Researcher: The target is 4a-hydroxytetrahydrobiopterin dehydratase from Paracoccaceae, and the binder is a nanobody.

Target sequence: MTAVCLPCSEATPRLVPDDCRARMGGLHSDWVLDPAATCITRSFAFKGFAKPVQLANLCAWYAEKSGHHPDIAFGWGYARVTYTTHEIGGLSEVDFATAEGLDRLLA

Starting nanobody: EVQLVESGGGLVQPGGSLRLSCAASGGDSGFNRIGWFRQAPGKEREFVAAINTVIDLTAYADSVKGRFTISADNSKNTAYLQMNSLKPEDTAVYYCAKIDFGDNKDWGQGTLVTVSS

Predicted complex (target, then binder):
Amino acid sequence: MTAVCLPCSEATPRLVPDDCRARMGGLHSDWVLDPAATCITRSFAFKGFAKPVQLANLCAWYAEKSGHHPDIAFGWGYARVTYTTHEIGGLSEVDFATAEGLDRLLA
Amino acid sequence: EVQLVESGGGLVQPGGSLRLSCAASGGDSGFNRIGWFRQAPGKEREFVAAINTVIDLTAYADSVKGRFTISADNSKNTAYLQMNSLKPEDTAVYYCAKIDFGDNKDWGQGTLVTVSS
Repeated sequence: MTAVCLPCSEATPRLVPDDCRARMGGLHSDWVLDPAATCITRSFAFKGFAKPVQLANLCAWYAEKSGHHPDIAFGWGYARVTYTTHEIGGLSEVDFATAEGLDRLLA
Repeated sequence: EVQLVESGGGLVQPGGSLRLSCAASGGDSGFNRIGWFRQAPGKEREFVAAINTVIDLTAYADSVKGRFTISADNSKNTAYLQMNSLKPEDTAVYYCAKIDFGDNKDWGQGTLVTVSS
């Protein structure tokens, strides 16, 4: 089997920057597209450490459920979640669909 | 252990339609990622369509885009493949698969689709 996951693989179409910018409108306003259009990141601010840990665990659970895994960073007072399609070194439809799903889960 | 049963195959004329079903039993997780594959006589099994119900994303092989539609009903643990505008080259045994972590697949036994005049 050559595919890494459905729909993720080396054959997964990479979105061009204009398409990525257009897709940002469907996401929570806190999502940020990097200048090279290779990843999207949402940052959260909290008081203390408990809520960042809770968010990280939720994102990990959601990643296993959806089959698409972000980078998760957290510490006292913050969490950050970053989506990219590692197989292509950029952004694909899966990144935006997964981020939209996370937004719904957190709403 | 999950068991998958495909149904809905049969003989159909070119230009006709069929709807395949893939019913799952025995698993406790939902239909998160489901794929349809097919194998024509003497050929390798090939990807047809997939759905990710967690993120509402579908994917199709180029040869079936615009003609086939994958869907799922999680309340029935069933996935569907609606096949329209069928061609003789669509003749194959169609398999569904439930895709787990690490791309491990649980396969059904298959259902035969024959497109012939």

Where is the site?

Modeller: It spans neighbouring helices and the target's N-terminal loop. In CDR2, the nanobody's Asn52 hydrogen-bonds to the backbone of target Ser66, Asp56 forms a salt bridge with target Arg104, and Val54, Ile55 and Leu57 lie against the helices. Its Ala50 and Ile99 meet target Leu6. Numbering is sequential, without an antibody scheme. All structures and binding effects here are computed from models, not measured.

Researcher: What does Phe101→Ser + Asp103→Glu do in CDR3?

Modeller: It is predicted to strengthen binding, and becomes the parent sequence. Phenylalanine only rests against target Glu64, whereas serine also hydrogen-bonds to it, plausibly a better match for a carboxylate. Asp103 grazes target Leu6, while the longer glutamate reaches Pro7. The nanobody's Asn32 also gains a hydrogen bond to the backbone of target Lys65. Either mutation could be responsible.

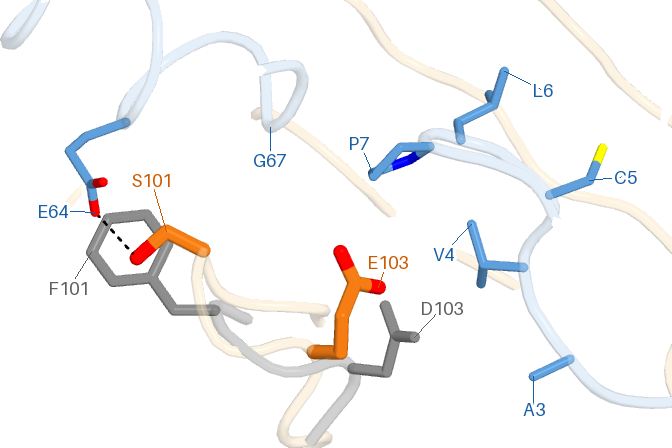
Asp103→Glu and Phe101→Ser near target Leu6, Pro7 and Glu64, with old side chains gray, new ones orange and target residues blue. Dashes in these pictures mark polar contacts in a single prediction; the text counts only contacts that most of the models share.

Researcher: And Asp56→Ser + Ile99→Val?

Modeller: This pair is predicted to be advantageous and is carried forward. In the parent, Asp56 now only brushes target Arg104, so little seems lost when serine makes no lasting contact. Ile99 has slipped off target Leu6, but the smaller valine nestles against it, as does the nanobody's framework Phe37. Better hydrophobic packing around that leucine may explain the gain.

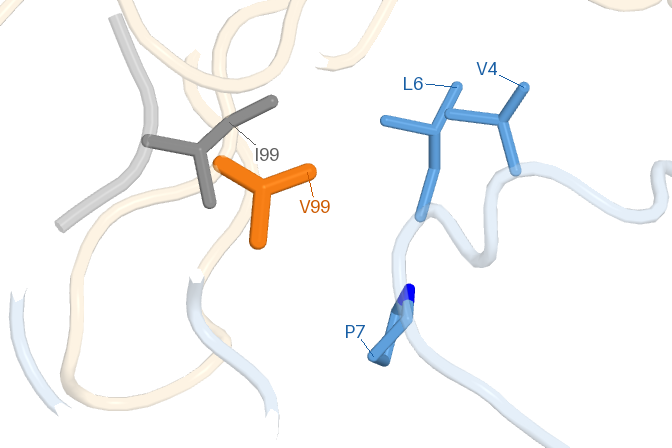
Ile99→Val beside target Val4, Leu6 and Pro7.

Researcher: What about Asn32→Asp + Ala50→Trp + Asn52→Phe + Leu57→Phe?

Modeller: Predicted binding is far weaker, and the parent stays. No reliable binding mode emerges. In the parent, the asparagines hydrogen-bond to the target backbone at Lys65 and Ser66, Ala50 sits against target Val4 and Leu6, and Leu57 bridges loop and helix. Adding aromatic rings to such close quarters probably overcrowds them.

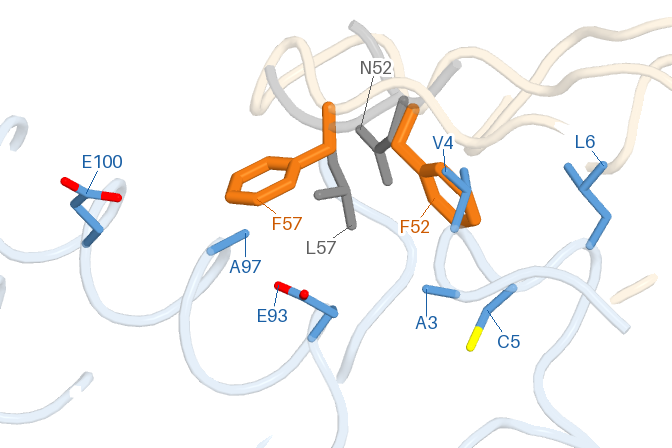
Leu57→Phe and Asn52→Phe, laid onto the parent's pose, near target Val4, Leu6, Glu93 and Ala97.

Researcher: How does Leu57→Ala + Val99→Ile fare?

Modeller: It is predicted to weaken binding. Leu57 touches target Val4, Glu93, Val94 and Ala97, while alanine reaches only Ala3. Isoleucine keeps valine's contact with target Leu6, so the lost helix packing is the likelier cause. New contacts with the N-terminal loop, including a hydrogen bond from nanobody Arg33 to the backbone of target Cys5, apparently do not compensate.

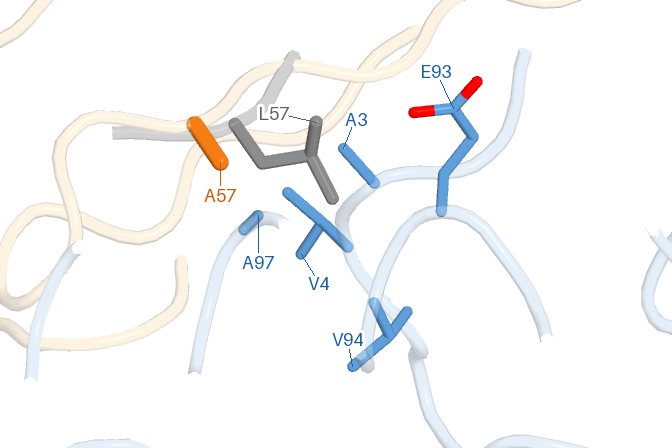
Leu57→Ala among target Ala3, Val4, Glu93, Val94 and Ala97.

Researcher: Next is Phe31→Ile + Asn32→Leu + Ser56→Asp + Glu103→Gly.

Modeller: The predictions favor this combination, which becomes the parent sequence. The restored Asp56 forms a salt bridge with target Arg104. Leu32 gives up asparagine's hydrogen bond to target Lys65, but neighbouring Arg33 now bonds to the backbone of both Lys65 and Ser66. Glycine keeps little of glutamate's contact with target Pro7, and position 31 has no stable contact before or after. The new polar links probably outweigh the losses, though no single mutation can take the credit.

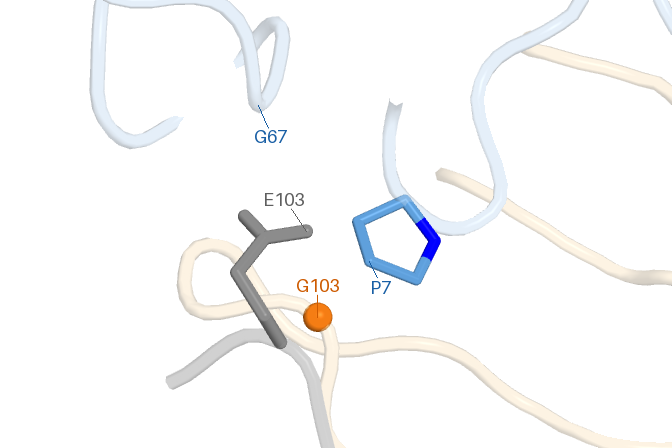
Glu103→Gly near target Pro7 and Gly67.

Researcher: What follows from Leu32→Phe + Lys105→Asn?

Modeller: A large loss of predicted binding. Phenylalanine makes fuller contact with target Lys65, but the shorter asparagine loses lysine's hold on target Leu6, both the packing and a backbone hydrogen bond. The nanobody's Arg33 and Ser101 lose their hydrogen bonds too, suggesting a disturbance that spreads beyond the mutated positions.

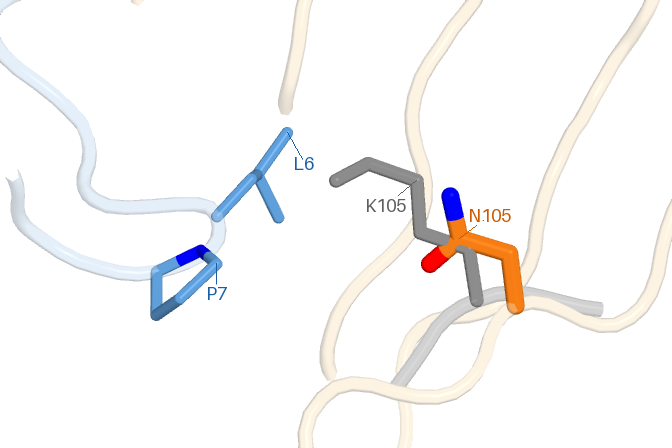
Lys105→Asn beside target Leu6 and Pro7.

Researcher: And Ile55→Val + Lys105→Leu?

Modeller: These are predicted to be very damaging. Valine, a carbon shorter, keeps target Ala97 but loses Thr98. Leucine hardly reaches target Leu6 and has no side-chain hydrogen-bond donor. Arg33's backbone bonds and Asp56's salt bridge also disappear. As in the previous round, losing lysine's long chain and amine may loosen the wider interface.

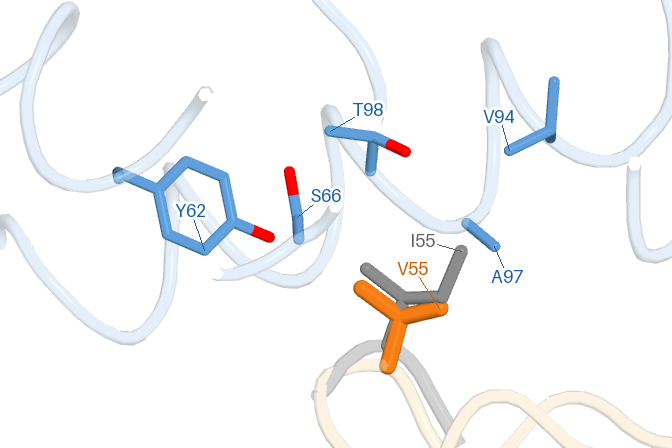
Ile55→Val near target Tyr62, Ala97 and Thr98.

Researcher: What happens with Arg33→Ser + Gly103→Trp?

Modeller: Binding is predicted to weaken sharply. The complex has no dependable arrangement, so I can only reason from the parent. Serine is probably too short to replace arginine's bonds to the target backbone at Lys65 and Ser66, or its contact with Gly67. Tryptophan also adds considerable bulk near target Pro7.

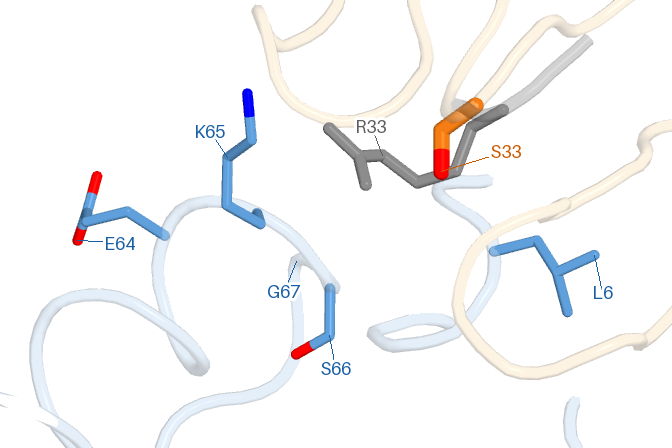
Arg33→Ser beside target Lys65, Ser66 and Gly67.

Researcher: Does Leu57→Met + Ser101→Thr change anything?

Modeller: Yes, it is predicted to weaken binding. Methionine keeps leucine's partners and adds target Ala3 and Ala97. Threonine spreads onto target Gly67 and His69 but, despite its hydroxyl, loses the hydrogen bond to Glu64. The nanobody's Lys105 also stops packing against target Leu6. Broader contact seems a poor exchange for those interactions.

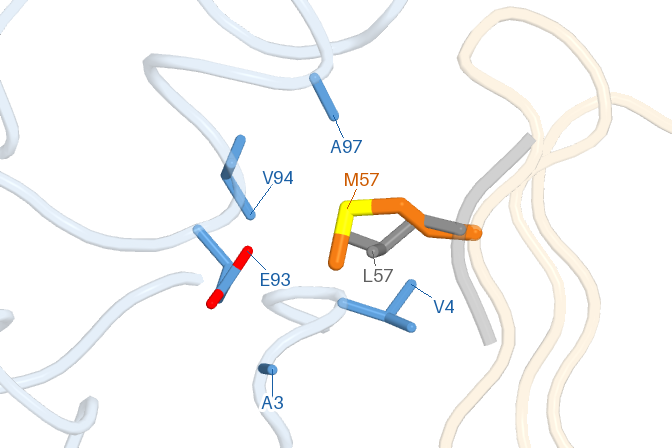
Leu57→Met among target Ala3, Val4, Glu93, Val94 and Ala97.

Researcher: How about Ile55→Pro + Gly103→Ser?

Modeller: This is predicted to be severely damaging, and no convincing complex forms. Ile55 normally covers target Ala97 and Thr98. Proline has less reach and constrains the backbone, so it may distort CDR2. Serine's effect near target Pro7 cannot be separated from that.

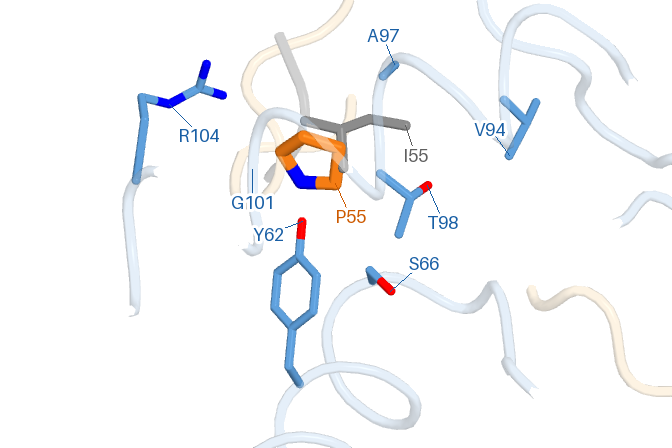
Ile55→Pro near target Val94, Ala97 and Thr98.

Researcher: What of Ile51→Gln + Val54→Asn + Leu57→Pro + Lys105→Arg?

Modeller: Predicted binding falls steeply, and the nanobody's placement is uncertain. Ile51 only skims target Val4, but Val54 lies against target Lys65 and Ser66, and Leu57 against Val4, Glu93 and Val94. Polar amides and a proline probably undo this CDR2 surface. Arginine keeps lysine's charge, but whether it could hold target Leu6 remains open.

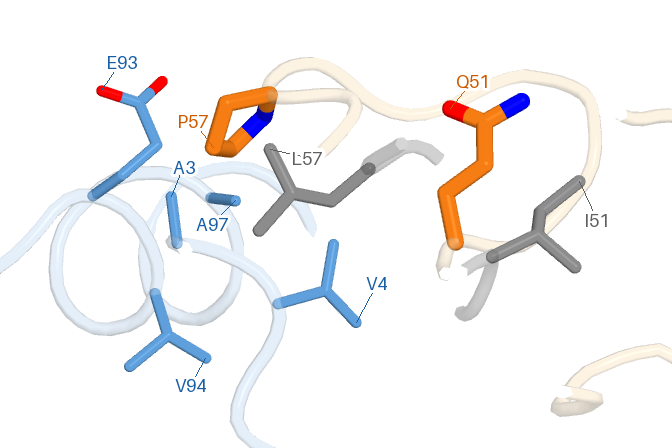
Leu57→Pro and Ile51→Gln, laid onto the parent's pose, near target Val4, Glu93 and Val94.

Researcher: And Leu57→Phe + Gly103→Leu?

Modeller: The pair is predicted to weaken binding greatly. Phenylalanine touches target Glu93, Val94 and Ala97 but loses Val4, and Leu103 finds no lasting partner. The nanobody shifts: Phe47 leaves target Thr2, Ala50 leaves target Val4, and Arg33 loses its bond to target Ser66. The ring may be too large for the space between loop and helix.

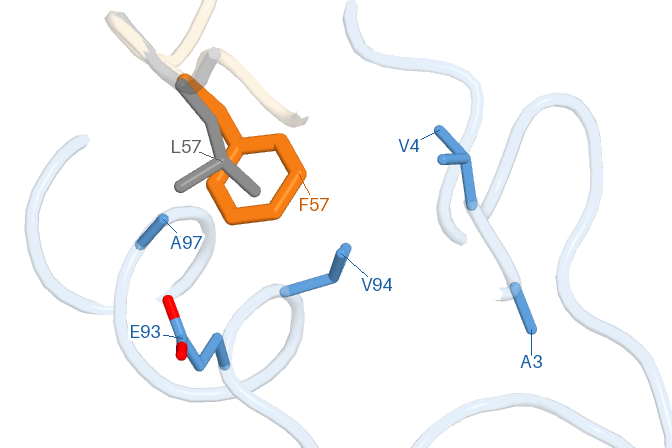
Leu57→Phe among target Val4, Glu93, Val94 and Ala97.

Researcher: What does Arg33→Leu + Ile55→Leu + Asp56→Phe + Val99→Asn give?

Modeller: Much weaker predicted binding, with no trustworthy structure. Leu33 cannot donate arginine's hydrogen bonds, Phe56 cannot form a salt bridge with target Arg104, and Asn99 offers a polar amide to the hydrophobic target Leu6. Leu55 changes the branching beside target Ala97 and Thr98. Any of these could contribute.

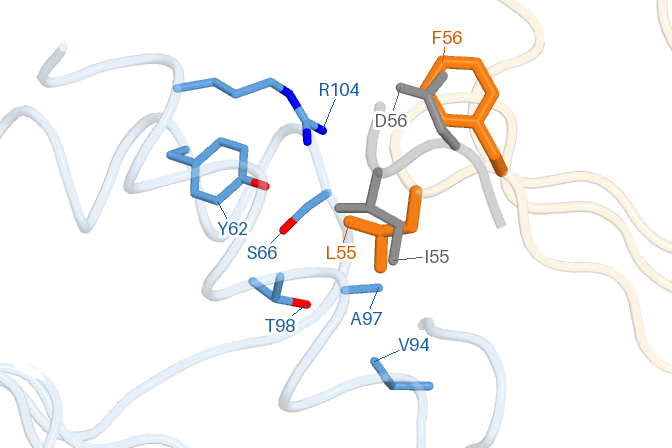
Ile55→Leu and Asp56→Phe near target Ala97, Thr98 and Arg104.

Researcher: Consider Ile55→Tyr + Leu57→Phe.

Modeller: That is predicted to be highly damaging, and the nanobody finds no settled position. The parent's branched side chains fit against the target helix running from Glu93 through Thr98. Rigid aromatic rings probably cannot fit that surface in the same way.

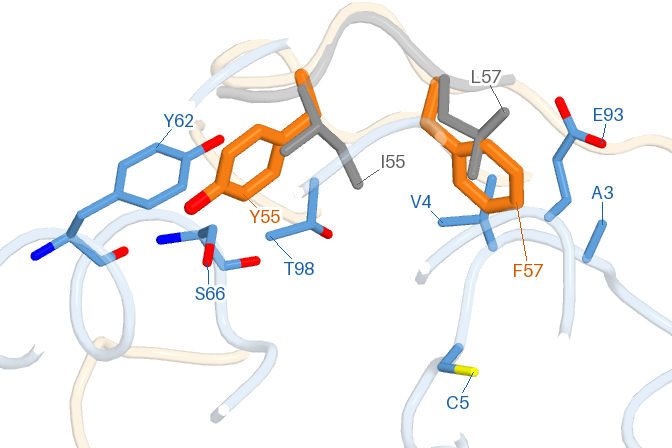
Ile55→Tyr and Leu57→Phe, laid onto the parent's pose, near target Tyr62, Glu93 and Thr98.

Researcher: And Ile51→Met + Leu57→Phe?

Modeller: Binding is predicted to weaken. Methionine loses isoleucine's faint contact with target Val4, while phenylalanine keeps target Val94 and trades Val4 and Glu93 for Thr12. The nanobody shifts again, losing the same Arg33, Phe47 and Ala50 contacts as with Leu57→Phe + Gly103→Leu. That points to the shared phenylalanine as the likely cause.

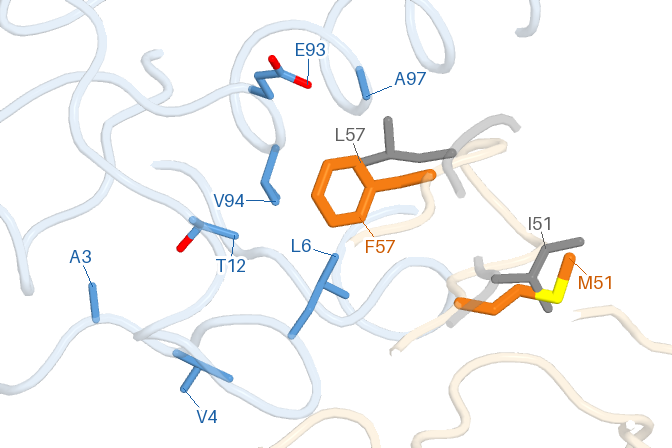
Leu57→Phe and Ile51→Met near target Val4, Thr12, Glu93 and Val94.

Researcher: How does Val99→Ser + Gly103→His compare?

Modeller: It is predicted to bind less well than the parent. Serine keeps only a trace of valine's contact with target Leu6, and histidine gains no partner. The nanobody's Arg33 still touches target Ser66 but no longer hydrogen-bonds to it. Less hydrophobic cover for Leu6 is a plausible explanation.

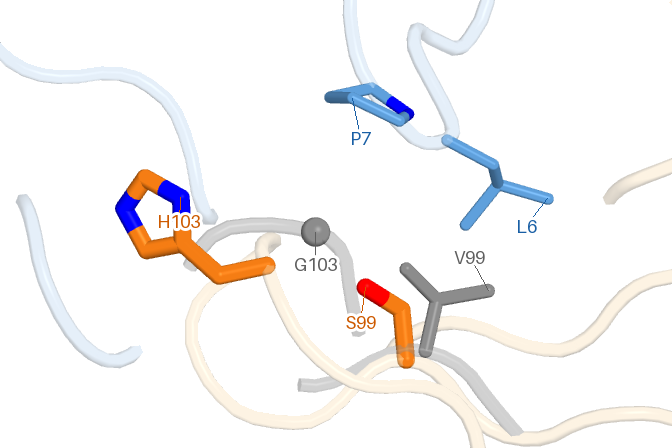
Val99→Ser and Gly103→His beside target Leu6 and Pro7.

Researcher: What about Ala50→Pro + Asp56→Asn + Leu57→Met + Ser101→Leu?

Modeller: Together they are predicted to weaken binding substantially. Proline trades target Leu6 for Met1, neutral asparagine loses the salt bridge to target Arg104, and Leu101 leaves target Glu64 for Gly67. Methionine retains Leu57's partners, but Arg33 loses its hold on target Ser66 and Gly67. The combined polar losses probably account for much of the drop.

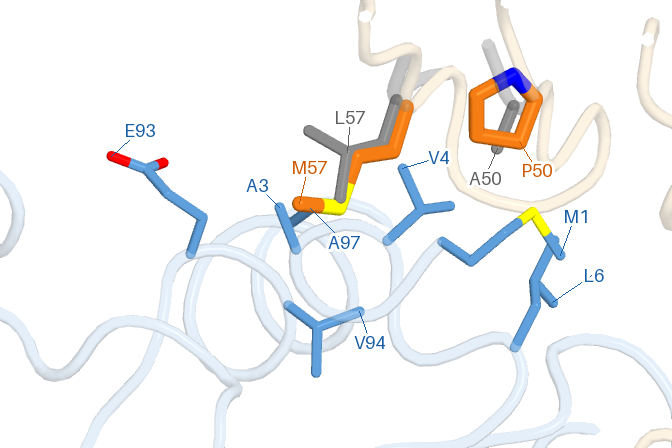
Leu57→Met and Ala50→Pro near target Met1, Val4, Leu6 and Val94.

Researcher: And Arg33→Phe + Ile51→Thr?

Modeller: The predicted damage is large, and no credible bound structure results. Phenylalanine cannot reproduce arginine's hydrogen bonds to the target backbone at Lys65 and Ser66. Ile51 has little target contact to lose, though threonine could affect the nanobody's own packing.

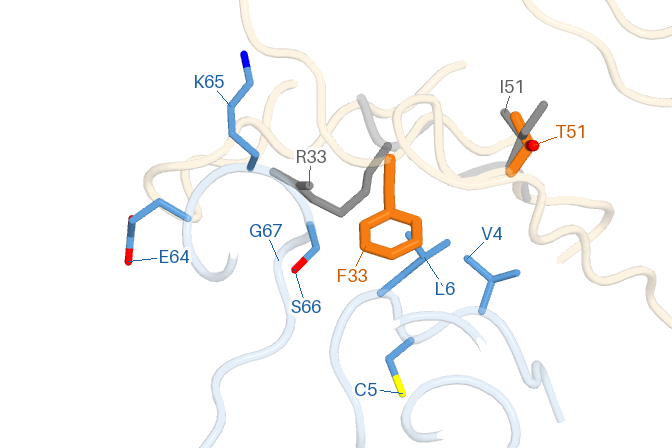
Arg33→Phe and Ile51→Thr, laid onto the parent's pose, near target Val4, Lys65, Ser66 and Gly67.

Researcher: Which design comes out best overall?

Modeller: The parent from round five, which carries Phe31→Ile + Asn32→Leu + Ile99→Val + Phe101→Ser + Asp103→Gly relative to the start. It is predicted to bind far more strongly than the starting nanobody, with a confidently modelled interface.

Final sequence: EVQLVESGGGLVQPGGSLRLSCAASGGDSGILRIGWFRQAPGKEREFVAAINTVIDLTAYADSVKGRFTISADNSKNTAYLQMNSLKPEDTAVYYCAKVDSGGNKDWGQGTLVTVSS

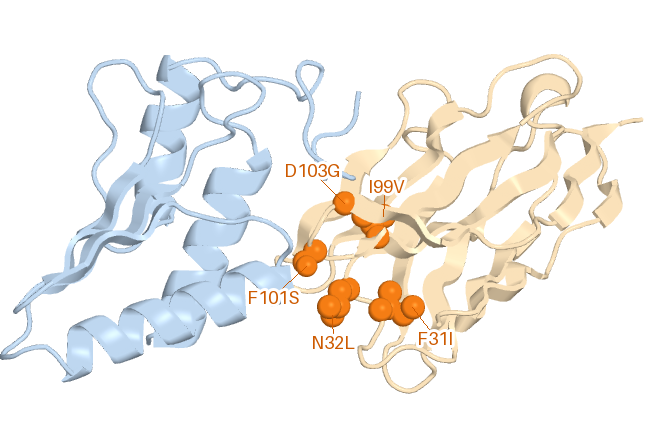
The whole final complex, with the target pale blue, the nanobody pale orange and side chains that differ from the start as orange spheres.

Researcher: So what does this target want from a binder?

Modeller: The predictions favor well-placed polar groups around compact hydrophobic side chains. On the nanobody, Arg33 and Asn52 supply hydrogen bonds to the target backbone around Lys65 and Ser66, and Ser101 offers a small hydroxyl to target Glu64. Lys105 both bonds to and lies against target Leu6. Asp56 pairs with target Arg104, although serine appears acceptable where that bridge has already faded.

For packing, they favor aliphatic Val54, Ile55 and Leu57 against the target helices, with small Ala50 and Ala59, plus Val99 and framework Phe47, along its N-terminal loop.

Avoid aromatic rings or proline at those CDR2 positions, shortening 55 or 57, a polar residue at 99, and replacing Arg33 or Lys105. Bulky residues at 103 show no predicted benefit. Because every round combines mutations, each of these preferences is an inference.